Target, a bacterial CMP/dCMP-type deaminase domain-containing protein: MIEYHELDDKDRDLIRAASEAIERNYSDPRHTVGAAVLCSSGTIHVGVNVECCGYGPCAEPIAIGRAITEGEREIERIVAVSGPSEPHSVLSPCGNCRQLLYDYAPECWVILPQASRIVKIRARYLLPHAYGDSD

Starting design, a 92-residue minibinder: GPLEILKLLEQYFGNPQLSYRYEEDGKNYVTYMWWKGKYQQYLVIELDKDNKPKGYKDQYFVVYDEEKDKWKEIDVDEDDVEEVLKKYLKKQ

In silico complex, binder last:
Amino acid sequence: MIEYHELDDKDRDLIRAASEAIERNYSDPRHTVGAAVLCSSGTIHVGVNVECCGYGPCAEPIAIGRAITEGEREIERIVAVSGPSEPHSVLSPCGNCRQLLYDYAPECWVILPQASRIVKIRARYLLPHAYGDSD
Amino acid sequence: GPLEILKLLEQYFGNPQLSYRYEEDGKNYVTYMWWKGKYQQYLVIELDKDNKPKGYKDQYFVVYDEEKDKWKEIDVDEDDVEEVLKKYLKKQ
Repeated sequence: MIEYHELDDKDRDLIRAASEAIERNYSDPRHTVGAAVLCSSGTIHVGVNVECCGYGPCAEPIAIGRAITEGEREIERIVAVSGPSEPHSVLSPCGNCRQLLYDYAPECWVILPQASRIVKIRARYLLPHAYGDSD
Repeated sequence: GPLEILKLLEQYFGNPQLSYRYEEDGKNYVTYMWWKGKYQQYLVIELDKDNKPKGYKDQYFVVYDEEKDKWKEIDVDEDDVEEVLKKYLKKQ
């Protein structure tokens, strides 16, 4: 059913990519979160959040949008982290990002905090009774 | 204490790569996470109202077992963590 998994080397590399993206661009409050996606091709794309009055795209859709723009078909893993330097905080996706992942990459691994540990879980489990879910 | 264990873990793993704050049963905690090769270490510390360390909560030492192709947790306690870690790692 729901399976939580320990992090592997691919997850660690992805966390570092997200971390480096936000370290290079940190500017509170406009840019505080970095995200990275690992595509099935092996390519990593990154994004940072773009905060603004009344509308502020999260880092995850920016990383996903970059991957799609570059022609990537499938996202294998995603992570978001916050903070200007190590140790970074791993963030669970917000509700909008959970719906985006449910629609576009339900089988991708999402790296997130779970109680006292940092683990990964399939995106489809992050939004129970998701809009459009008939199963 | 929690700061002594944190200092010890930093001697084996270096600075923590990740942290995560959470609340459980009306108390606040932080988890620090390190990794080095096939080893992962977590330390959970209770925080006071000013987000300062208040007490030790827990720790987890996790090792990738290449023969079984899976992760396993090695038992560690507050008072034997260095004895366990030095079987697998060297201080920096």

The site comprised three target segments: E6 to I15, running from a loop into a helix, and the loop and strand residues of E86 to V90 and P113 to I118. The binder met them mainly with its β-strands. All structures and all gains or losses in binding were computed, not measured. Each mutant was made from the best design so far, the incumbent, and compared with it.

## Mutant 1: S19M and V62F

S19M with V62F seemed to enhance predicted affinity. On the binder's first strand, M19 kept serine's contacts with target P87 and H88 and added a backbone hydrogen bond to V90. On the fourth strand, valine had only grazed the target, whereas the larger F62 lay against its R117. Longer strand pairing or fuller packing could explain the gain. Both changes were carried forward.

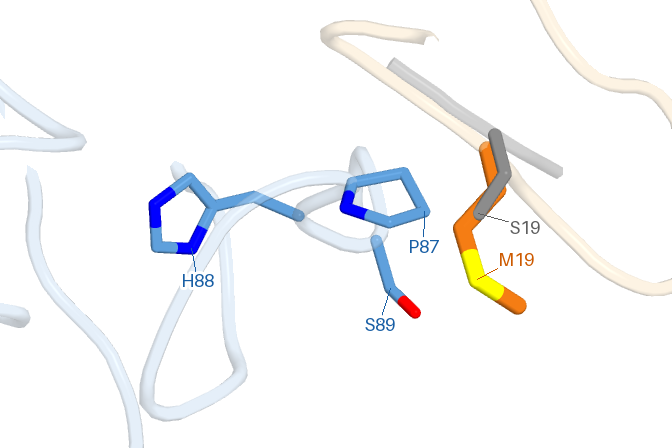
S19M beside target P87, H88 and S89, with the old side chain gray, the new one orange and target residues blue. In every panel, a dashed line is a polar contact in that particular model; the text counts only contacts that most of the models share.

## Mutant 2: Q40N and Y60R

Given Q40N and Y60R, the mutant was expected to surpass the incumbent in binding. The incumbent's Q40, on the third strand, had no stable partner; the shorter N40 hydrogen-bonded to target E6, R12 and the L7 backbone, suggesting a better-placed amide. On the fourth strand, Y60 had rested on target S116; R60 hydrogen-bonded to it and lay along R117 despite their like charges. Both changes were kept, their separate contributions unknown.

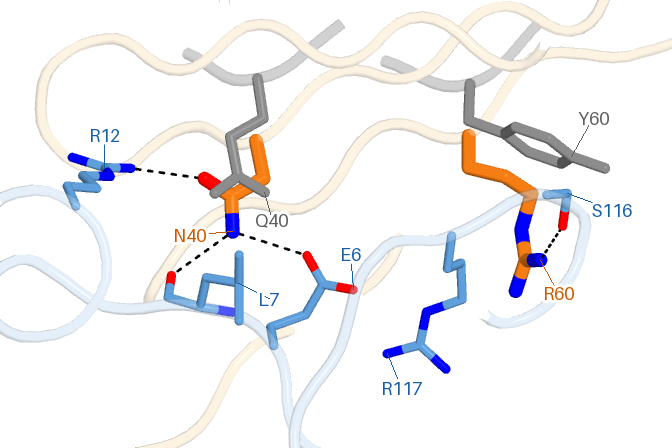
Q40N and Y60R with target E6, L7, R12, S116 and R117.

## Mutant 3: Y20E and K38M

Relative to the incumbent, Y20E with K38M was predicted to strongly disfavor complex formation. No reliable binding mode emerged. Y20, on the first strand, had covered target P113 and A115, a nonpolar patch probably ill-suited to a carboxylate. The binder's loop residue K38 had scarcely reached target R12, though its replacement may also have mattered.

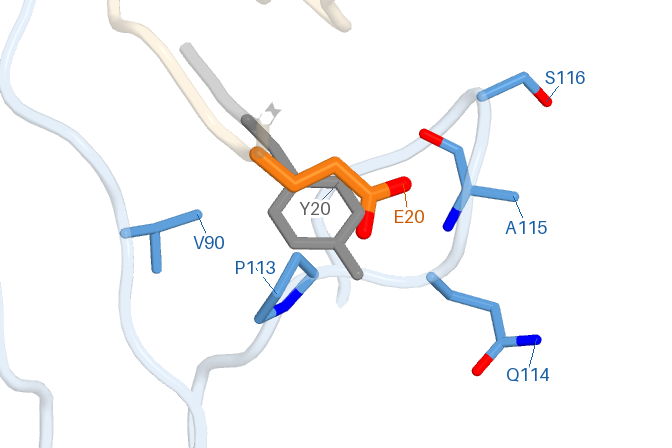
Y20E, overlaid on the incumbent's pose, near target V90 and P113 to S116.

## Mutant 4: P16R and M33E

P16R with M33E seemed to diminish computed affinity sharply, leaving the binder's placement uncertain. The loop proline had met target P87, and M33, on the second strand, had lain against target L7 and I118. Each change put a charge at a hydrophobic contact, where shedding water was probably costly.

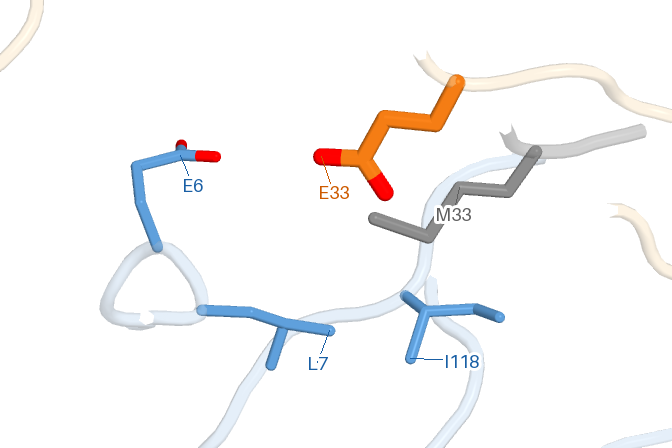
M33E with target E6, L7 and I118.

## Mutant 5: Q17Y and G37S

Given Q17Y and G37S, binding was expected to fall far short of the incumbent's. On the first strand, Y17 gave up backbone pairing with target H88, instead touching I15 and hydrogen-bonding to the R12 backbone. In the binder's loop, S37 lost glycine's backbone hydrogen bond to target R12, perhaps because that bond needed a conformation most accessible to glycine.

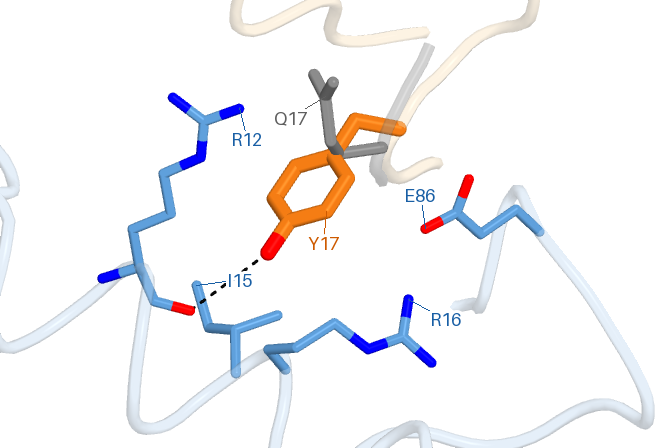
Q17Y with target R12, I15, R16 and E86.

## Mutant 6: Q17K and Y39F

Q17K with Y39F seemed to leave modelled complex formation about the same. K17 still paired with target H88, and F39, on the third strand, still bonded to target R12. Both contacts used the binder's backbone, which probably explained the tolerance. Neither change was adopted.

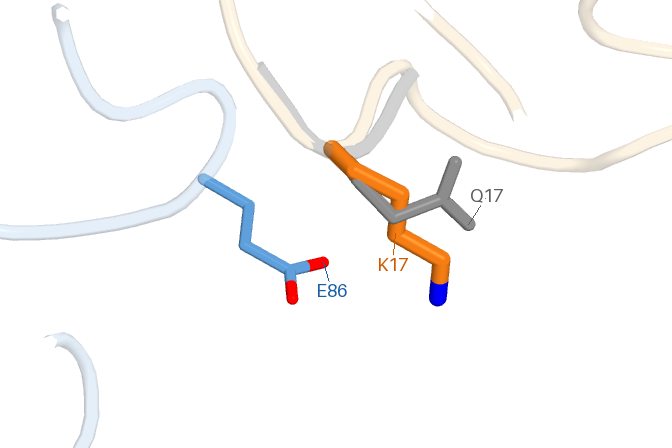
Q17K beside target E86.

## Mutant 7: Y20F and F62E

Y20F with F62E was predicted to diminish affinity greatly. F20 kept target P113 but exchanged A115 for S116, R117 and I118, and binder M19 lost its pairing with target V90. F62 had packed against target E6 and R117; glutamate lost that packing and set a negative charge near E6, a likely source of repulsion.

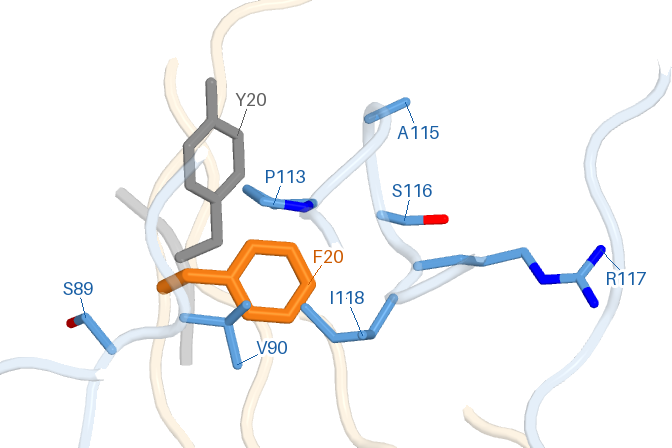
Y20F with target S89, V90, P113 and A115 to I118.

## Mutant 8: Y22F and F62K

With Y22F and F62K, the mutant was expected to bind far less well than the incumbent, and it could not be placed confidently. Y22, on the first strand, had touched target A115 and now lacked only its hydroxyl. Either charge at binder position 62 had now accompanied a large loss, hinting that the ring mattered, although neither was tested alone.

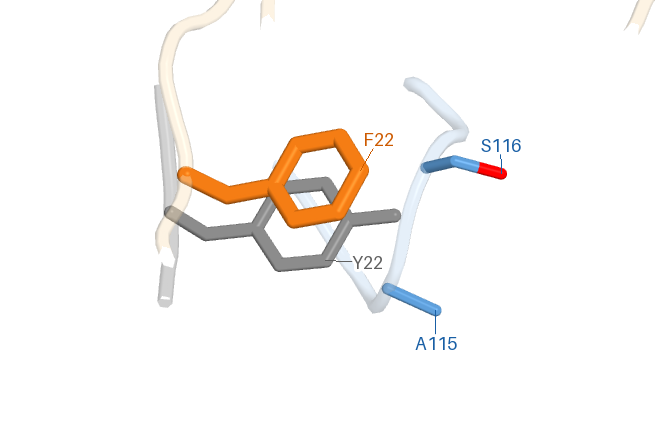
Y22F beside target A115 and S116.

## Mutant 9: K36A and G37L

Relative to the incumbent, K36A with G37L seemed to disfavor modelled complex formation strongly. Binder position 36, on the second strand, remained marginal to the interface. L37, like serine before it, lost the backbone hydrogen bond to target R12, supporting the inference that this loop needed glycine.

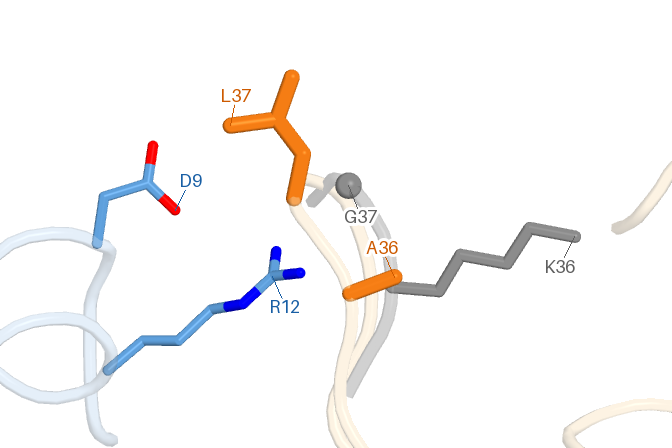
G37L and K36A near target D9 and R12.

## Mutant 10: Y20H and K36H

Y20H with K36H seemed to diminish predicted affinity, though less severely. The smaller, more polar H20 reached target P113 but not A115, and binder R60 lost its hydrogen bond to target S116. H36, like lysine, only brushed target R12, so poorer coverage by residue 20 was the likelier cause.

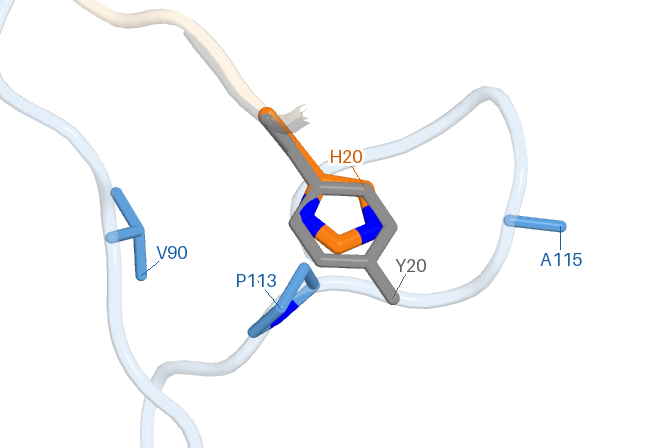
Y20H with target V90, P113 and A115.

## Mutant 11: L18W and Y42N

Given L18W and Y42N, expected binding fell far below the incumbent's, with no dependable model of the complex. L18, on the first strand, had nestled among target I15, H88 and I118, where tryptophan may have been too bulky. Y42, on the third, had packed against target E6 and S116 to I118, hydrogen-bonding to E6 and the I118 backbone. Asparagine was probably too short to bridge these segments.

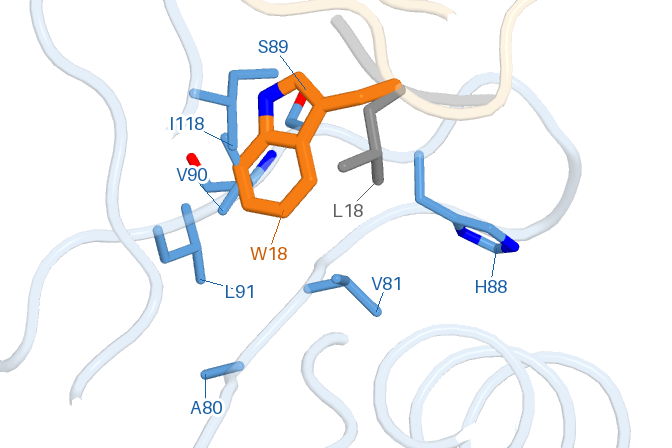
L18W, overlaid on the incumbent's pose, among target residues including V81, H88, V90 and I118.

## Mutant 12: Q17S and Y42E

Q17S with Y42E was predicted to disfavor complex formation heavily, and the binding mode was unresolved. Serine could in principle have preserved backbone pairing with target H88. Suspicion therefore fell on E42, which replaced a well-packed ring with an acid near target E6.

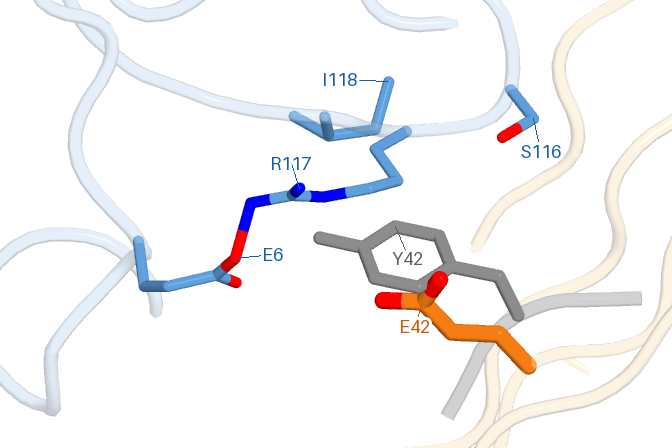
Y42E with target E6, S116, R117 and I118.

## Mutant 13: L18I and R60Y

L18I with R60Y seemed to reduce computed affinity greatly. The β-branched I18 traded target I15 for V90, while binder M19 lost its backbone pairing with V90, suggesting a disturbed first strand. The restored Y60 still contacted target S116 and R117, so its contacts offered no clear explanation.

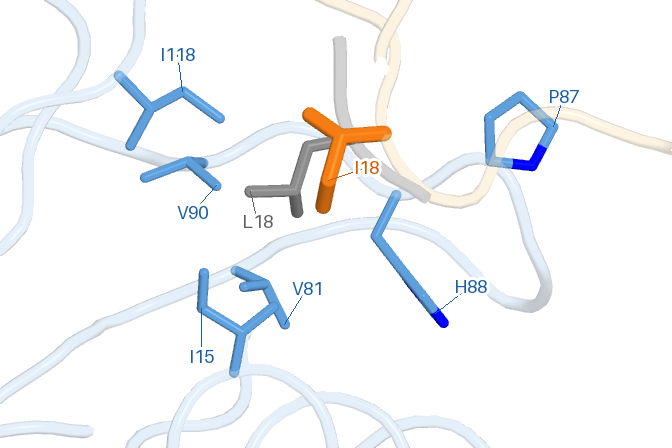
L18I with target I15, V81, P87, H88, V90 and I118.

## Mutant 14: Y42F and V44I

Given Y42F and V44I, the mutant was expected to trail the incumbent badly in binding. No trustworthy complex was obtained. Phenylalanine lacked the hydroxyl that presumably linked Y42 to target E6 and I118. However, V44, also on the third strand, had touched target S116, and crowding there could not be excluded.

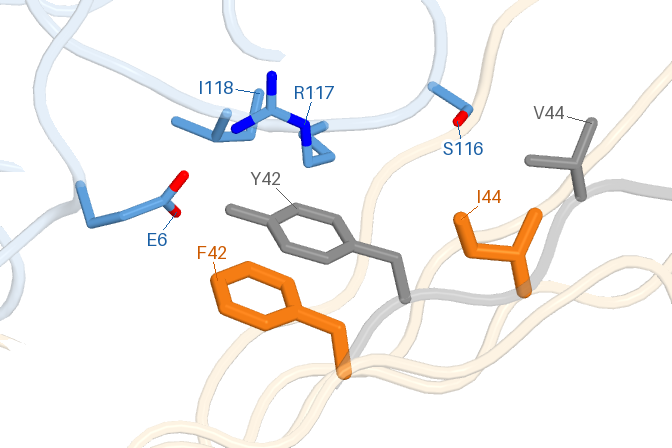
Y42F and V44I with target E6 and S116 to I118.

## Mutant 15: Y20H and V44I

Relative to the incumbent, Y20H with V44I made predicted complex formation much less favorable. The binder shifted: H20 moved onto target S89, V90 and I118, and binder R21 replaced Q17 as the backbone partner of target H88. I44 still touched target S116. The strand pairing had apparently slipped, though histidine had caused no such shift in mutant 10.

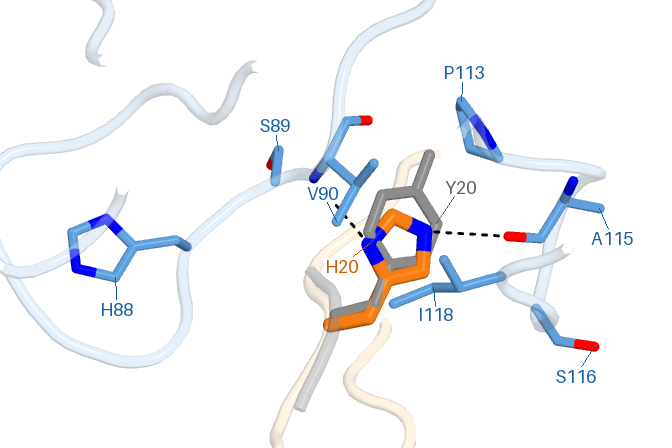
Y20H, with the old binder overlaid on the new pose, near target H88 to V90, P113, A115, S116 and I118.

## Mutant 16: L18I and N40F

L18I with N40F seemed to diminish modelled affinity severely, and no convincing pose remained. F40 could not supply asparagine's side-chain hydrogen bonds around target E6, L7 and R12, while I18 may again have fitted poorly.

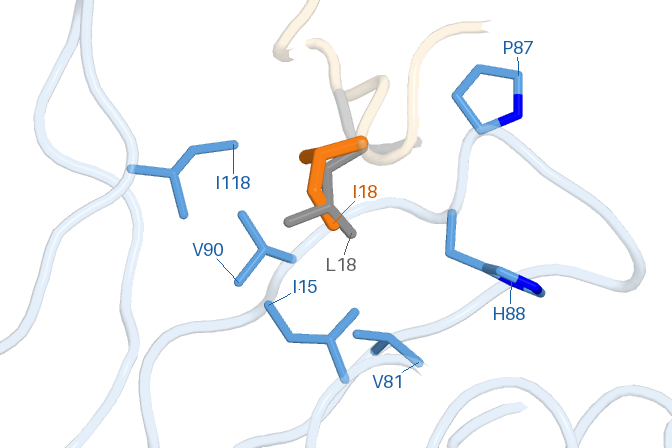
L18I, overlaid on the incumbent's pose, with target I15, V81, P87, H88, V90 and I118.

## The resulting design

Mutant 2, carrying S19M, Q40N, Y60R and V62F, was best overall, with a confidently modelled interface and far better predicted binding than the start.

Its sequence: GPLEILKLLEQYFGNPQLMYRYEEDGKNYVTYMWWKGKYNQYLVIELDKDNKPKGYKDQRFFVYDEEKDKWKEIDVDEDDVEEVLKKYLKKQ

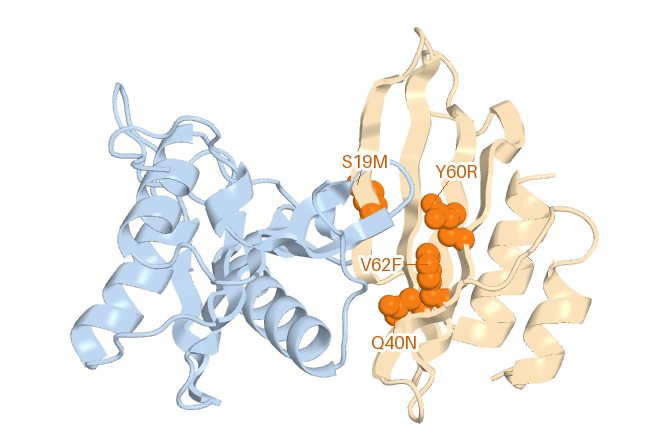
The final complex, with the target pale blue, the binder pale orange and the changed side chains as orange spheres.

The predictions favored a first strand whose residues 17 and 19 paired with the backbone of target H88 and V90, alongside leucine at binder position 18 and tyrosine at 20. Elsewhere in the binder they favored hydrophobic M33 against target L7 and I118, glycine at 37 beside target R12, a short amide at 40, and tyrosine at 42 bridging target E6 and I118. Arginine at 60 and an aromatic ring at 62 covered target R117.

Because changes came in pairs, these preferences remained inferences. Lysine at 17 and phenylalanine at 39 were tolerated. The predictions argued against charges at 20, 33, 42 or 62, bulky rings at 17, 18 or 40, and even conservative replacements of L18, Y20, G37 or Y42.